The target is a bacterial CobQ/CobB/MinD/ParA nucleotide binding domain-containing protein.

Target sequence: MKIVVANQKGGVGKSTTCILLANYLALEKKDNVIILDMDFQDSIYSRWEKEKELYANDPLYEVIKMEVEEYPKYKVHIDSLQGGHVIMDMPGRLDTNELIAVYQDAEVIVCPFAYEKMTFESTMFFVQVAKHVNPQVKIVFLPNRLKSSVNYELKAAVDEQLAQFGTVAPALPDRVGFQRIDTVSISSDIRGVLDNSFGYIYNEYLETI

Starting binder: MLEDFIWLTQRFFEAVEEHPDDPERPTERALELARRYAEFTGDEELYEDFAELLLEQQPFFVRVHAYRQ

Predicted complex (target, then binder):
Amino acid sequence: MKIVVANQKGGVGKSTTCILLANYLALEKKDNVIILDMDFQDSIYSRWEKEKELYANDPLYEVIKMEVEEYPKYKVHIDSLQGGHVIMDMPGRLDTNELIAVYQDAEVIVCPFAYEKMTFESTMFFVQVAKHVNPQVKIVFLPNRLKSSVNYELKAAVDEQLAQFGTVAPALPDRVGFQRIDTVSISSDIRGVLDNSFGYIYNEYLETI
Amino acid sequence: MLEDFIWLTQRFFEAVEEHPDDPERPTERALELARRYAEFTGDEELYEDFAELLLEQQPFFVRVHAYRQ
Repeated sequence: MKIVVANQKGGVGKSTTCILLANYLALEKKDNVIILDMDFQDSIYSRWEKEKELYANDPLYEVIKMEVEEYPKYKVHIDSLQGGHVIMDMPGRLDTNELIAVYQDAEVIVCPFAYEKMTFESTMFFVQVAKHVNPQVKIVFLPNRLKSSVNYELKAAVDEQLAQFGTVAPALPDRVGFQRIDTVSISSDIRGVLDNSFGYIYNEYLETI
Repeated sequence: MLEDFIWLTQRFFEAVEEHPDDPERPTERALELARRYAEFTGDEELYEDFAELLLEQQPFFVRVHAYRQ
């Protein structure tokens, strides 16, 4: 599956979502995973490289650092891969033709967001842009940093609007454990939460028949 | 209102389809519509939020328009 993890709004946990999804697929589902890291500001590649000695040349997945302009060169190879998942960590900018090509190739967009007005507006605008570029793409919204004090009326209203464009996965709660993730393991204190959120995403969008 | 923001964004994409040879006209039409709607409803925050996001994305929409041709 070609999976784009994207939102234009910063601070929604995009890089964390990429790592957690990749760890979940590799460890819990035993699937082959590749990450294309196109977002150099919070580089997954840099994390993965620093953790090299932890996985001792047997990583859970490969991370490829890539400028978005290089995507057309790798597209033929990516299209020839049999089985597994390609997770694309997109840059925040939307200013090149090659970026359009990546969104046109996406089969699933995992869109992390938070329940707040500005994040929701930015998310809704982004989703409509993505559907304009690729009407066939499937979208799953991943609520992130969900606090126990969230206004349920706001959440219900937001979920109703998101349902026009895709489905809403079970939320990732606001926990410190998500700030201390790595590229080699799933800690036991977050495993149940990951199985809830990424188990939904897997079963609805990523599982092969 | 969240519904109003989505409605304005949909009007923008309708204008994109209506003006295939003018990459700037859809933005102009959508901003005019948003301003009139905000004046009618009194929701100035709706206009400010919509205009900010739309204008930030204008260079991208110009590229998408050219790419699809």

All structures and binding effects here are computed estimates that await experimental confirmation.

## Step 1: D49S

Suppose D49S were present in helix 3. Would the starting design become a poorer binder?

Prediction: No, about as good as before. Neither version settles into a reliable pose, so there are no contacts to compare. The start remains the running best.

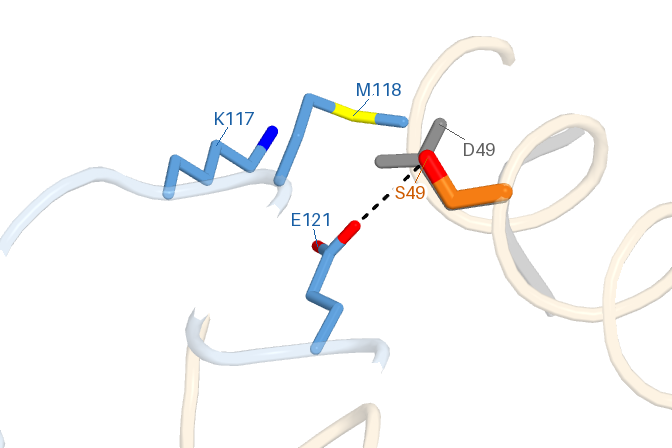
D49S near target Lys117, Met118 and Glu121, with the old side chain gray, the new one orange and target residues blue. Only one of the repeated predictions is pictured each time, with dashes for its possible hydrogen bonds; the text goes by what most predictions agree on, which may be fewer bonds.

## Step 2: E17F, L54I, F60N

Is a variant with E17F in helix 1 and L54I and F60N in helix 3 a tighter or a looser binder?

Prediction: Looser. Its placement also remains uncertain, so contacts cannot explain the decline. All three substitutions are dropped.

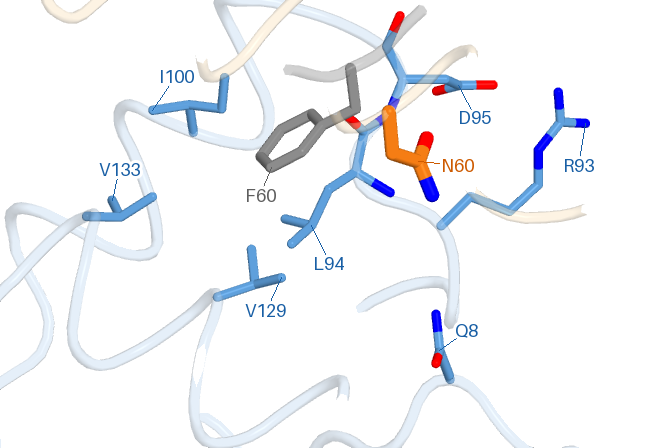
F60N near target Leu94, Ile100 and Val129.

## Step 3: I6T

Would swapping the running best for the I6T variant improve our hit?

Prediction: Yes, an improvement. A well-defined pose appears, with binder Thr6 in helix 1 resting on target Met124 and hydrogen bonding to target Gln161. Threonine keeps isoleucine's branched shape but adds a hydroxyl, which may help anchor the helix. I6T is kept.

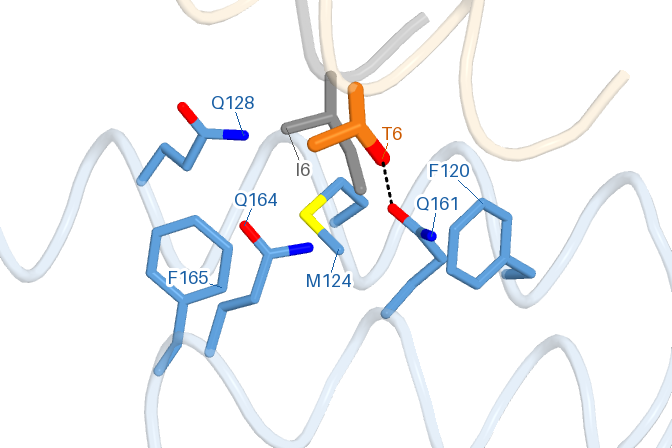
I6T near target Met124 and Gln161.

## Step 4: F60D

Is F60D neutral as far as binding goes?

Prediction: Yes, roughly neutral. In helix 3, binder Phe60 lies against the target's hydrophobic Leu94, Ile100, Val129 and Val133, whereas aspartate only grazes its Leu94, Asp95 and Asn97. Binder Gln57 and Arg63 also lose contacts. Binder Phe61 reaches target Leu94, perhaps compensating. The running best is unchanged.

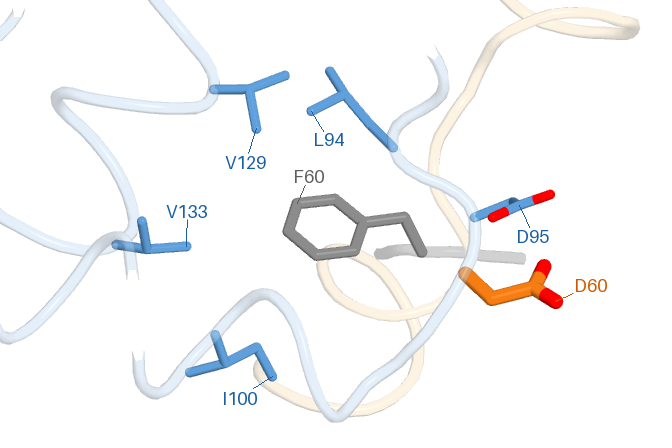
F60D near target Leu94, Asp95, Ile100 and Val129.

## Step 5: T9E

With T9E, would the binder hold the target more firmly?

Prediction: No, far less firmly. Binder Thr9 in helix 1 sits against target Phe125 and Gln128, and with glutamate the pose becomes unreliable. A longer, charged side chain probably fits poorly against that aromatic ring. Thr9 stays.

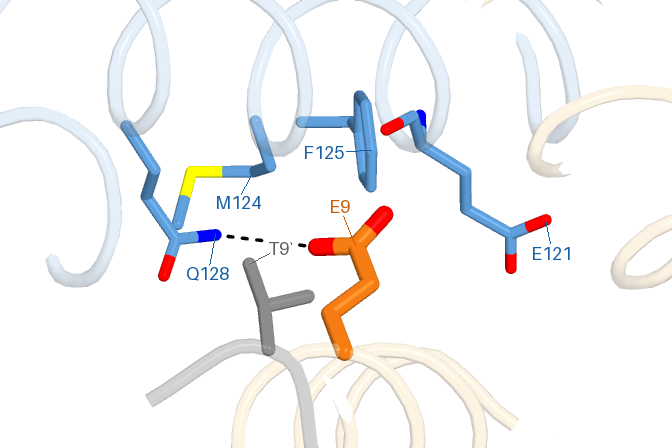
T9E near target Phe125 and Gln128.

## Step 6: T9N, D49Y, F60T

Do T9N, D49Y and F60T together undermine what the running best does well?

Prediction: Yes, severely. Previously, binder Thr9 and Phe60 covered nonpolar target surface, while binder Asp49 touched the like-charged target Glu121. No dependable pose survives. Lost packing could be responsible, but no single substitution can be blamed, and none is kept.

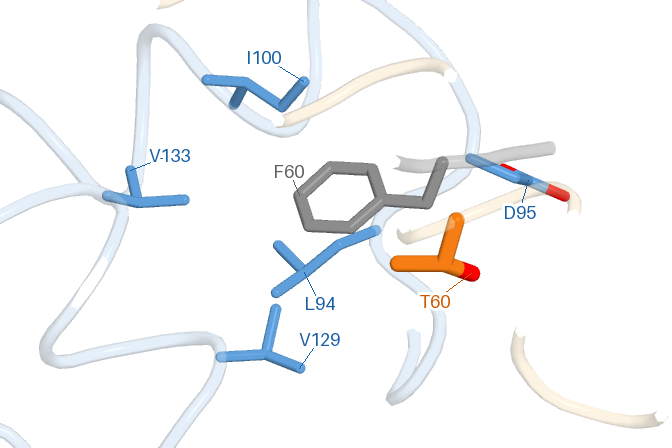
F60T near target Leu94, Ile100, Val129 and Val133.

## Step 7: Q10N

Suppose Q10N were present. Would the design become a poorer binder?

Prediction: Yes, a poorer one. Binder Gln10 in helix 1 only brushes target Gln128, Gln164 and Phe165, yet the shorter asparagine leaves the pose uncertain. Such light contacts do not readily explain this. Gln10 stays.

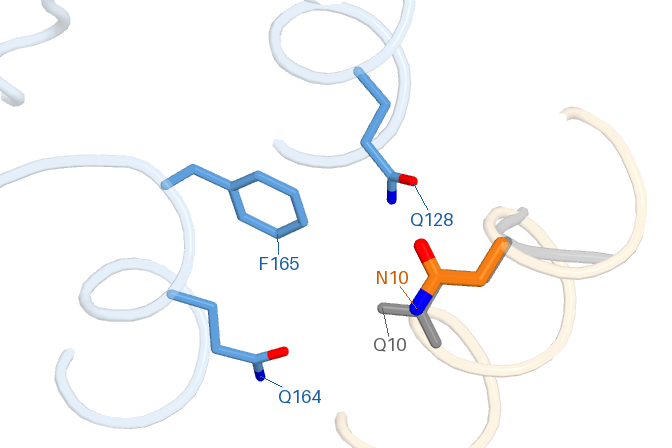
Q10N near target Gln128, Gln164 and Phe165.

## Step 8: L2R, T6R, E56D

Relative to the running best, is the L2R, T6R, E56D variant tighter or looser?

Prediction: Much looser. The substitutions remove helix 1's Leu2, which nestles against target Phe120, Ala157 and Val158, and the hydrogen-bonding Thr6. They also shorten helix 3's Glu56, which hydrogen bonds to target Gln8. No clear pose remains. Bulky, charged arginines may suit these sites poorly, though the effects cannot be separated. All are dropped.

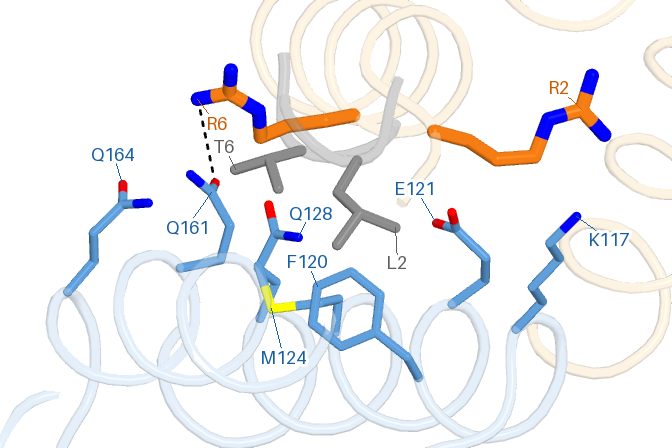
L2R and T6R near target Phe120, Met124 and Gln161.

## Step 9: Q57H

Would switching to the Q57H variant improve our hit?

Prediction: Yes, an improvement. Binder Gln57 in helix 3 touches target Phe125 and hydrogen bonds to target Gln8. Histidine retains only the Phe125 contact, where ring-against-ring packing may be more favorable. Binder Thr9 also trades packing against target Gln128 for a hydrogen bond to it. Q57H is kept.

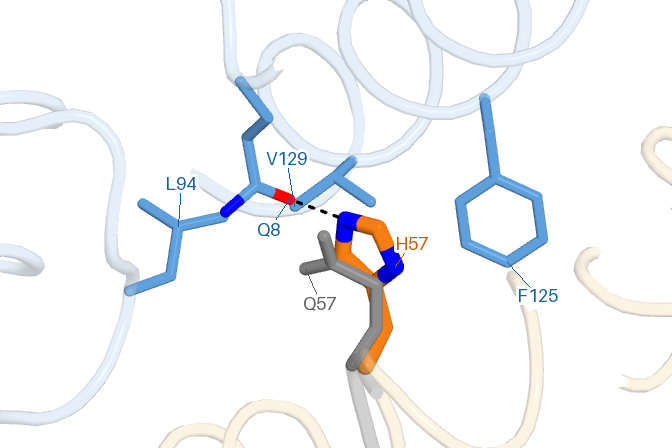
Q57H near target Gln8 and Phe125.

## Step 10: L54M

Is L54M a neutral change for binding?

Prediction: No, it is strongly detrimental. Both side chains touch target Phe125 from helix 3. Elsewhere, binder Phe5 loses target Met124 and binder Arg68 gains packing against target His132. These shifts hardly explain so large a drop, though flexible methionine may support the interface less well than branched leucine. Leu54 stays.

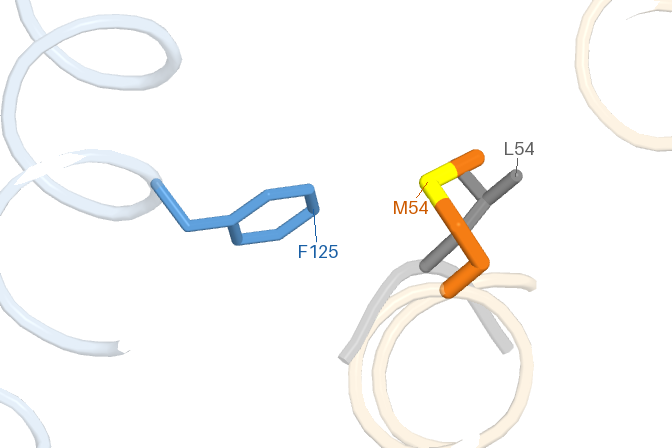
L54M beside target Phe125.

## Step 11: Y67F

Would Y67F give the binder a firmer hold?

Prediction: No, a weaker one. Binder Tyr67 in helix 3 lies against target Ile100 and Gln104, hydrogen bonding to the latter. Phenylalanine keeps only Ile100, suggesting that the hydroxyl matters at this polar edge. Tyr67 stays.

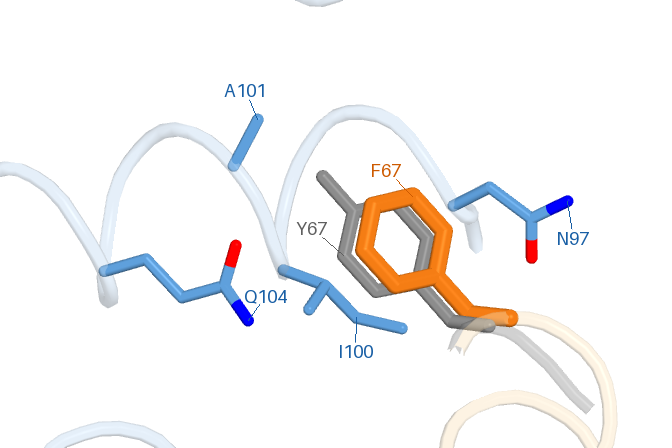
Y67F near target Ile100 and Gln104.

## Step 12: L53D

Does L53D undermine the running best's grip?

Prediction: Yes, it undermines it. Binder Leu53 in helix 3 contacts target Glu121, Ser122 and Phe125. Aspartate hydrogen bonds to that serine, and binder Phe5 and Phe50 gain contact with target Phe125. However, its negative charge sits close to target Glu121, and repulsion probably outweighs the gains. L53D is dropped.

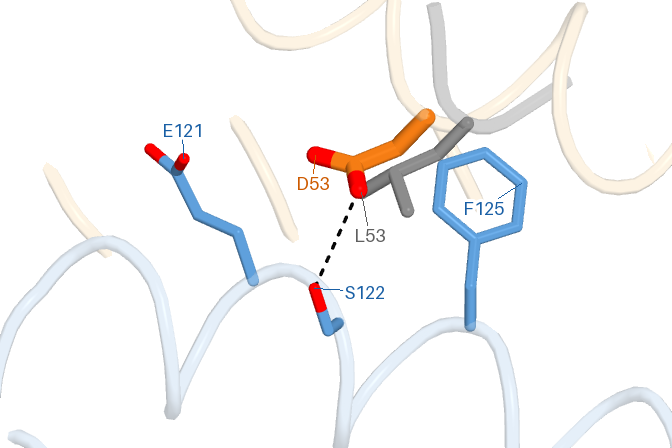
L53D near target Glu121, Ser122 and Phe125.

## Step 13: R68L

Suppose R68L were present. Would binding suffer?

Prediction: No, it improves. Binder Arg68, late in helix 3, hydrogen bonds to the backbone of target His132, while leucine makes only glancing contact with target Gln104 and His132. The contacts do not account for the gain. R68L is kept.

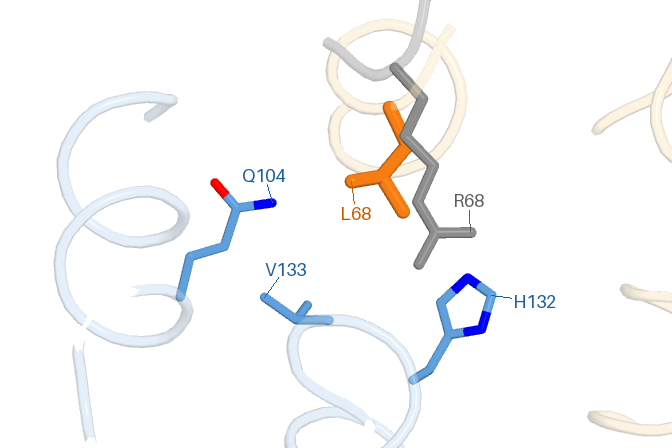
R68L near target Gln104 and His132.

## Step 14: F5V, F13R, V64L

Is the F5V, F13R, V64L variant a tighter or a looser binder?

Prediction: Far looser. In helix 1, Phe5 had covered target Glu121 and Met124, and Phe13 target Gln128, Val129 and His132. Helix 3's Val64 had met target Ile100 and Val133. The pose is now undefined, plausibly because several hydrophobic contacts are disturbed at once. None of the substitutions is kept.

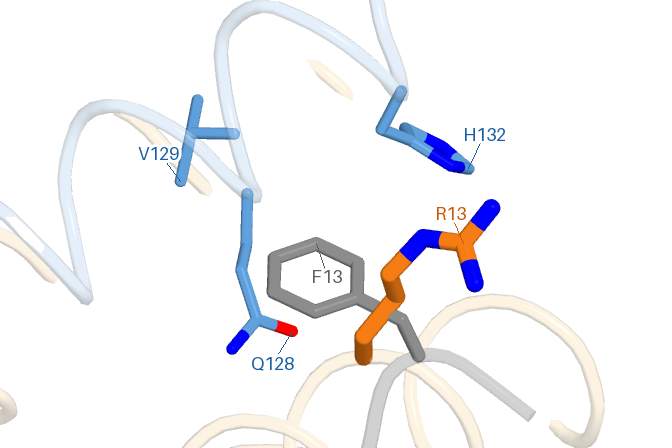
F13R near target Gln128, Val129 and His132.

## Step 15: L53Q, F60D, F61I

Would adopting L53Q, F60D and F61I, all in helix 3, improve our hit?

Prediction: Yes, an improvement. Binder Gln53 retains target Glu121 and Ser122 and adds Phe125, without aspartate's charge. Binder Asp60 gives up target Ile100 and Val129 but touches target Arg93 and hydrogen bonds to the backbone of target Leu94 and Asp95, despite the latter's like charge. Binder position 61 leaves target His132 and just skims target Val129.

Binder Phe5 and Phe13 also gain target Phe125. F60D alone was neutral in an earlier design, so credit belongs to the set, which is kept.

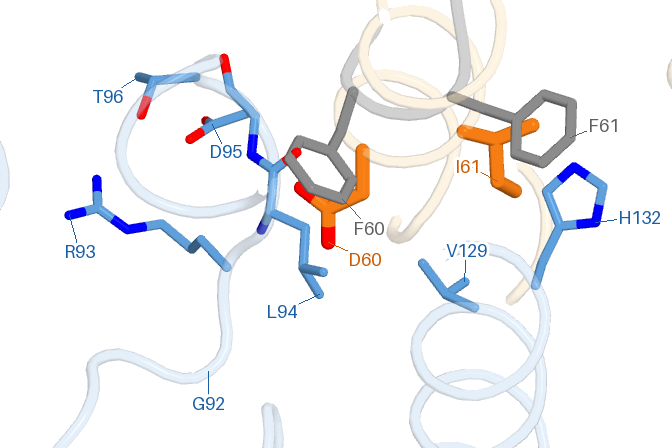
F60D and F61I near target Arg93, Leu94, Asp95 and Val129.

## Step 16: T9V, R63Q, Q69N

Are T9V, R63Q and Q69N together neutral for binding?

Prediction: No, they are beneficial. Binder Val9 lies against target Phe125 and Gln128, giving up threonine's hydrogen bond to Gln128 and its contact with target Met124. In helix 3, Gln63 preserves arginine's packing on target Asp95, Thr96 and Ile100 and adds a hydrogen bond to target Asn97. Binder position 69, in the terminal loop, makes no lasting contact either way.

Valine's nonpolar surface and the new bond may both help, but neither is tested alone. All three substitutions are kept.

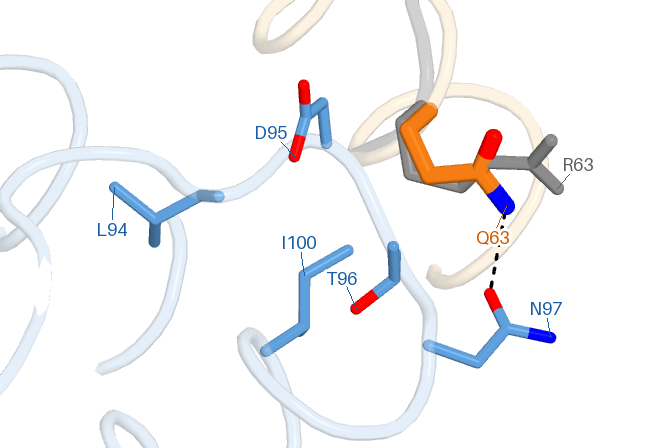
R63Q near target Asp95, Thr96, Asn97 and Ile100.

## What this target favors

The best design overall carries I6T, T9V, L53Q, Q57H, F60D, F61I, R63Q, R68L and Q69N. It has a confidently modelled interface and is predicted to bind far better than the start.

Final binder: MLEDFTWLVQRFFEAVEEHPDDPERPTERALELARRYAEFTGDEELYEDFAEQLLEHQPDIVQVHAYLN

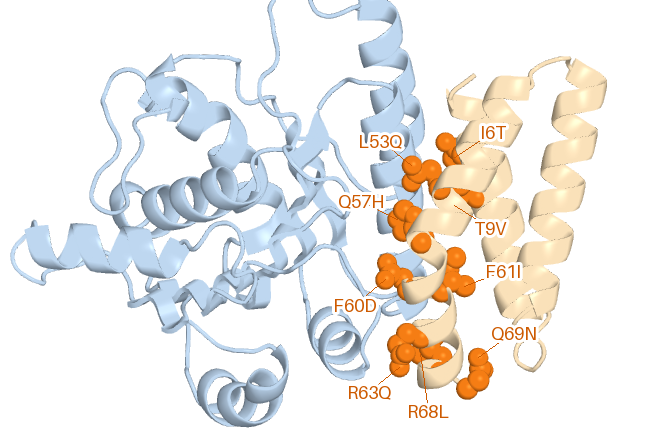
The final complex, with the target pale blue, the binder pale orange and side chains that differ from the start as orange spheres.

The predictions favor helices 1 and 3 surrounding target Phe125 with uncharged side chains: binder Val9, Phe12, Phe13, Gln53, Leu54, His57 and Ile61. Binder Leu2, Phe5 and Val64 extend the hydrophobic contact on either side.

Around this core, the modelled interface uses polar partners. Binder Thr6 pairs with target Gln161 and binder Tyr67 with target Gln104, and single substitutions support a hydroxyl at both positions. Binder Glu56 and Gln63 bond to target Gln8 and Asn97, binder Asp60 engages the target's loop backbone, and binder Glu45 and Asp49 form salt bridges with target Lys117.

The predictions also favor glutamine over asparagine at binder position 10 and leucine over arginine at 68. They argue against acidic side chains at binder positions 9 and 53, methionine at 54, and disturbing several hydrophobic contacts at once.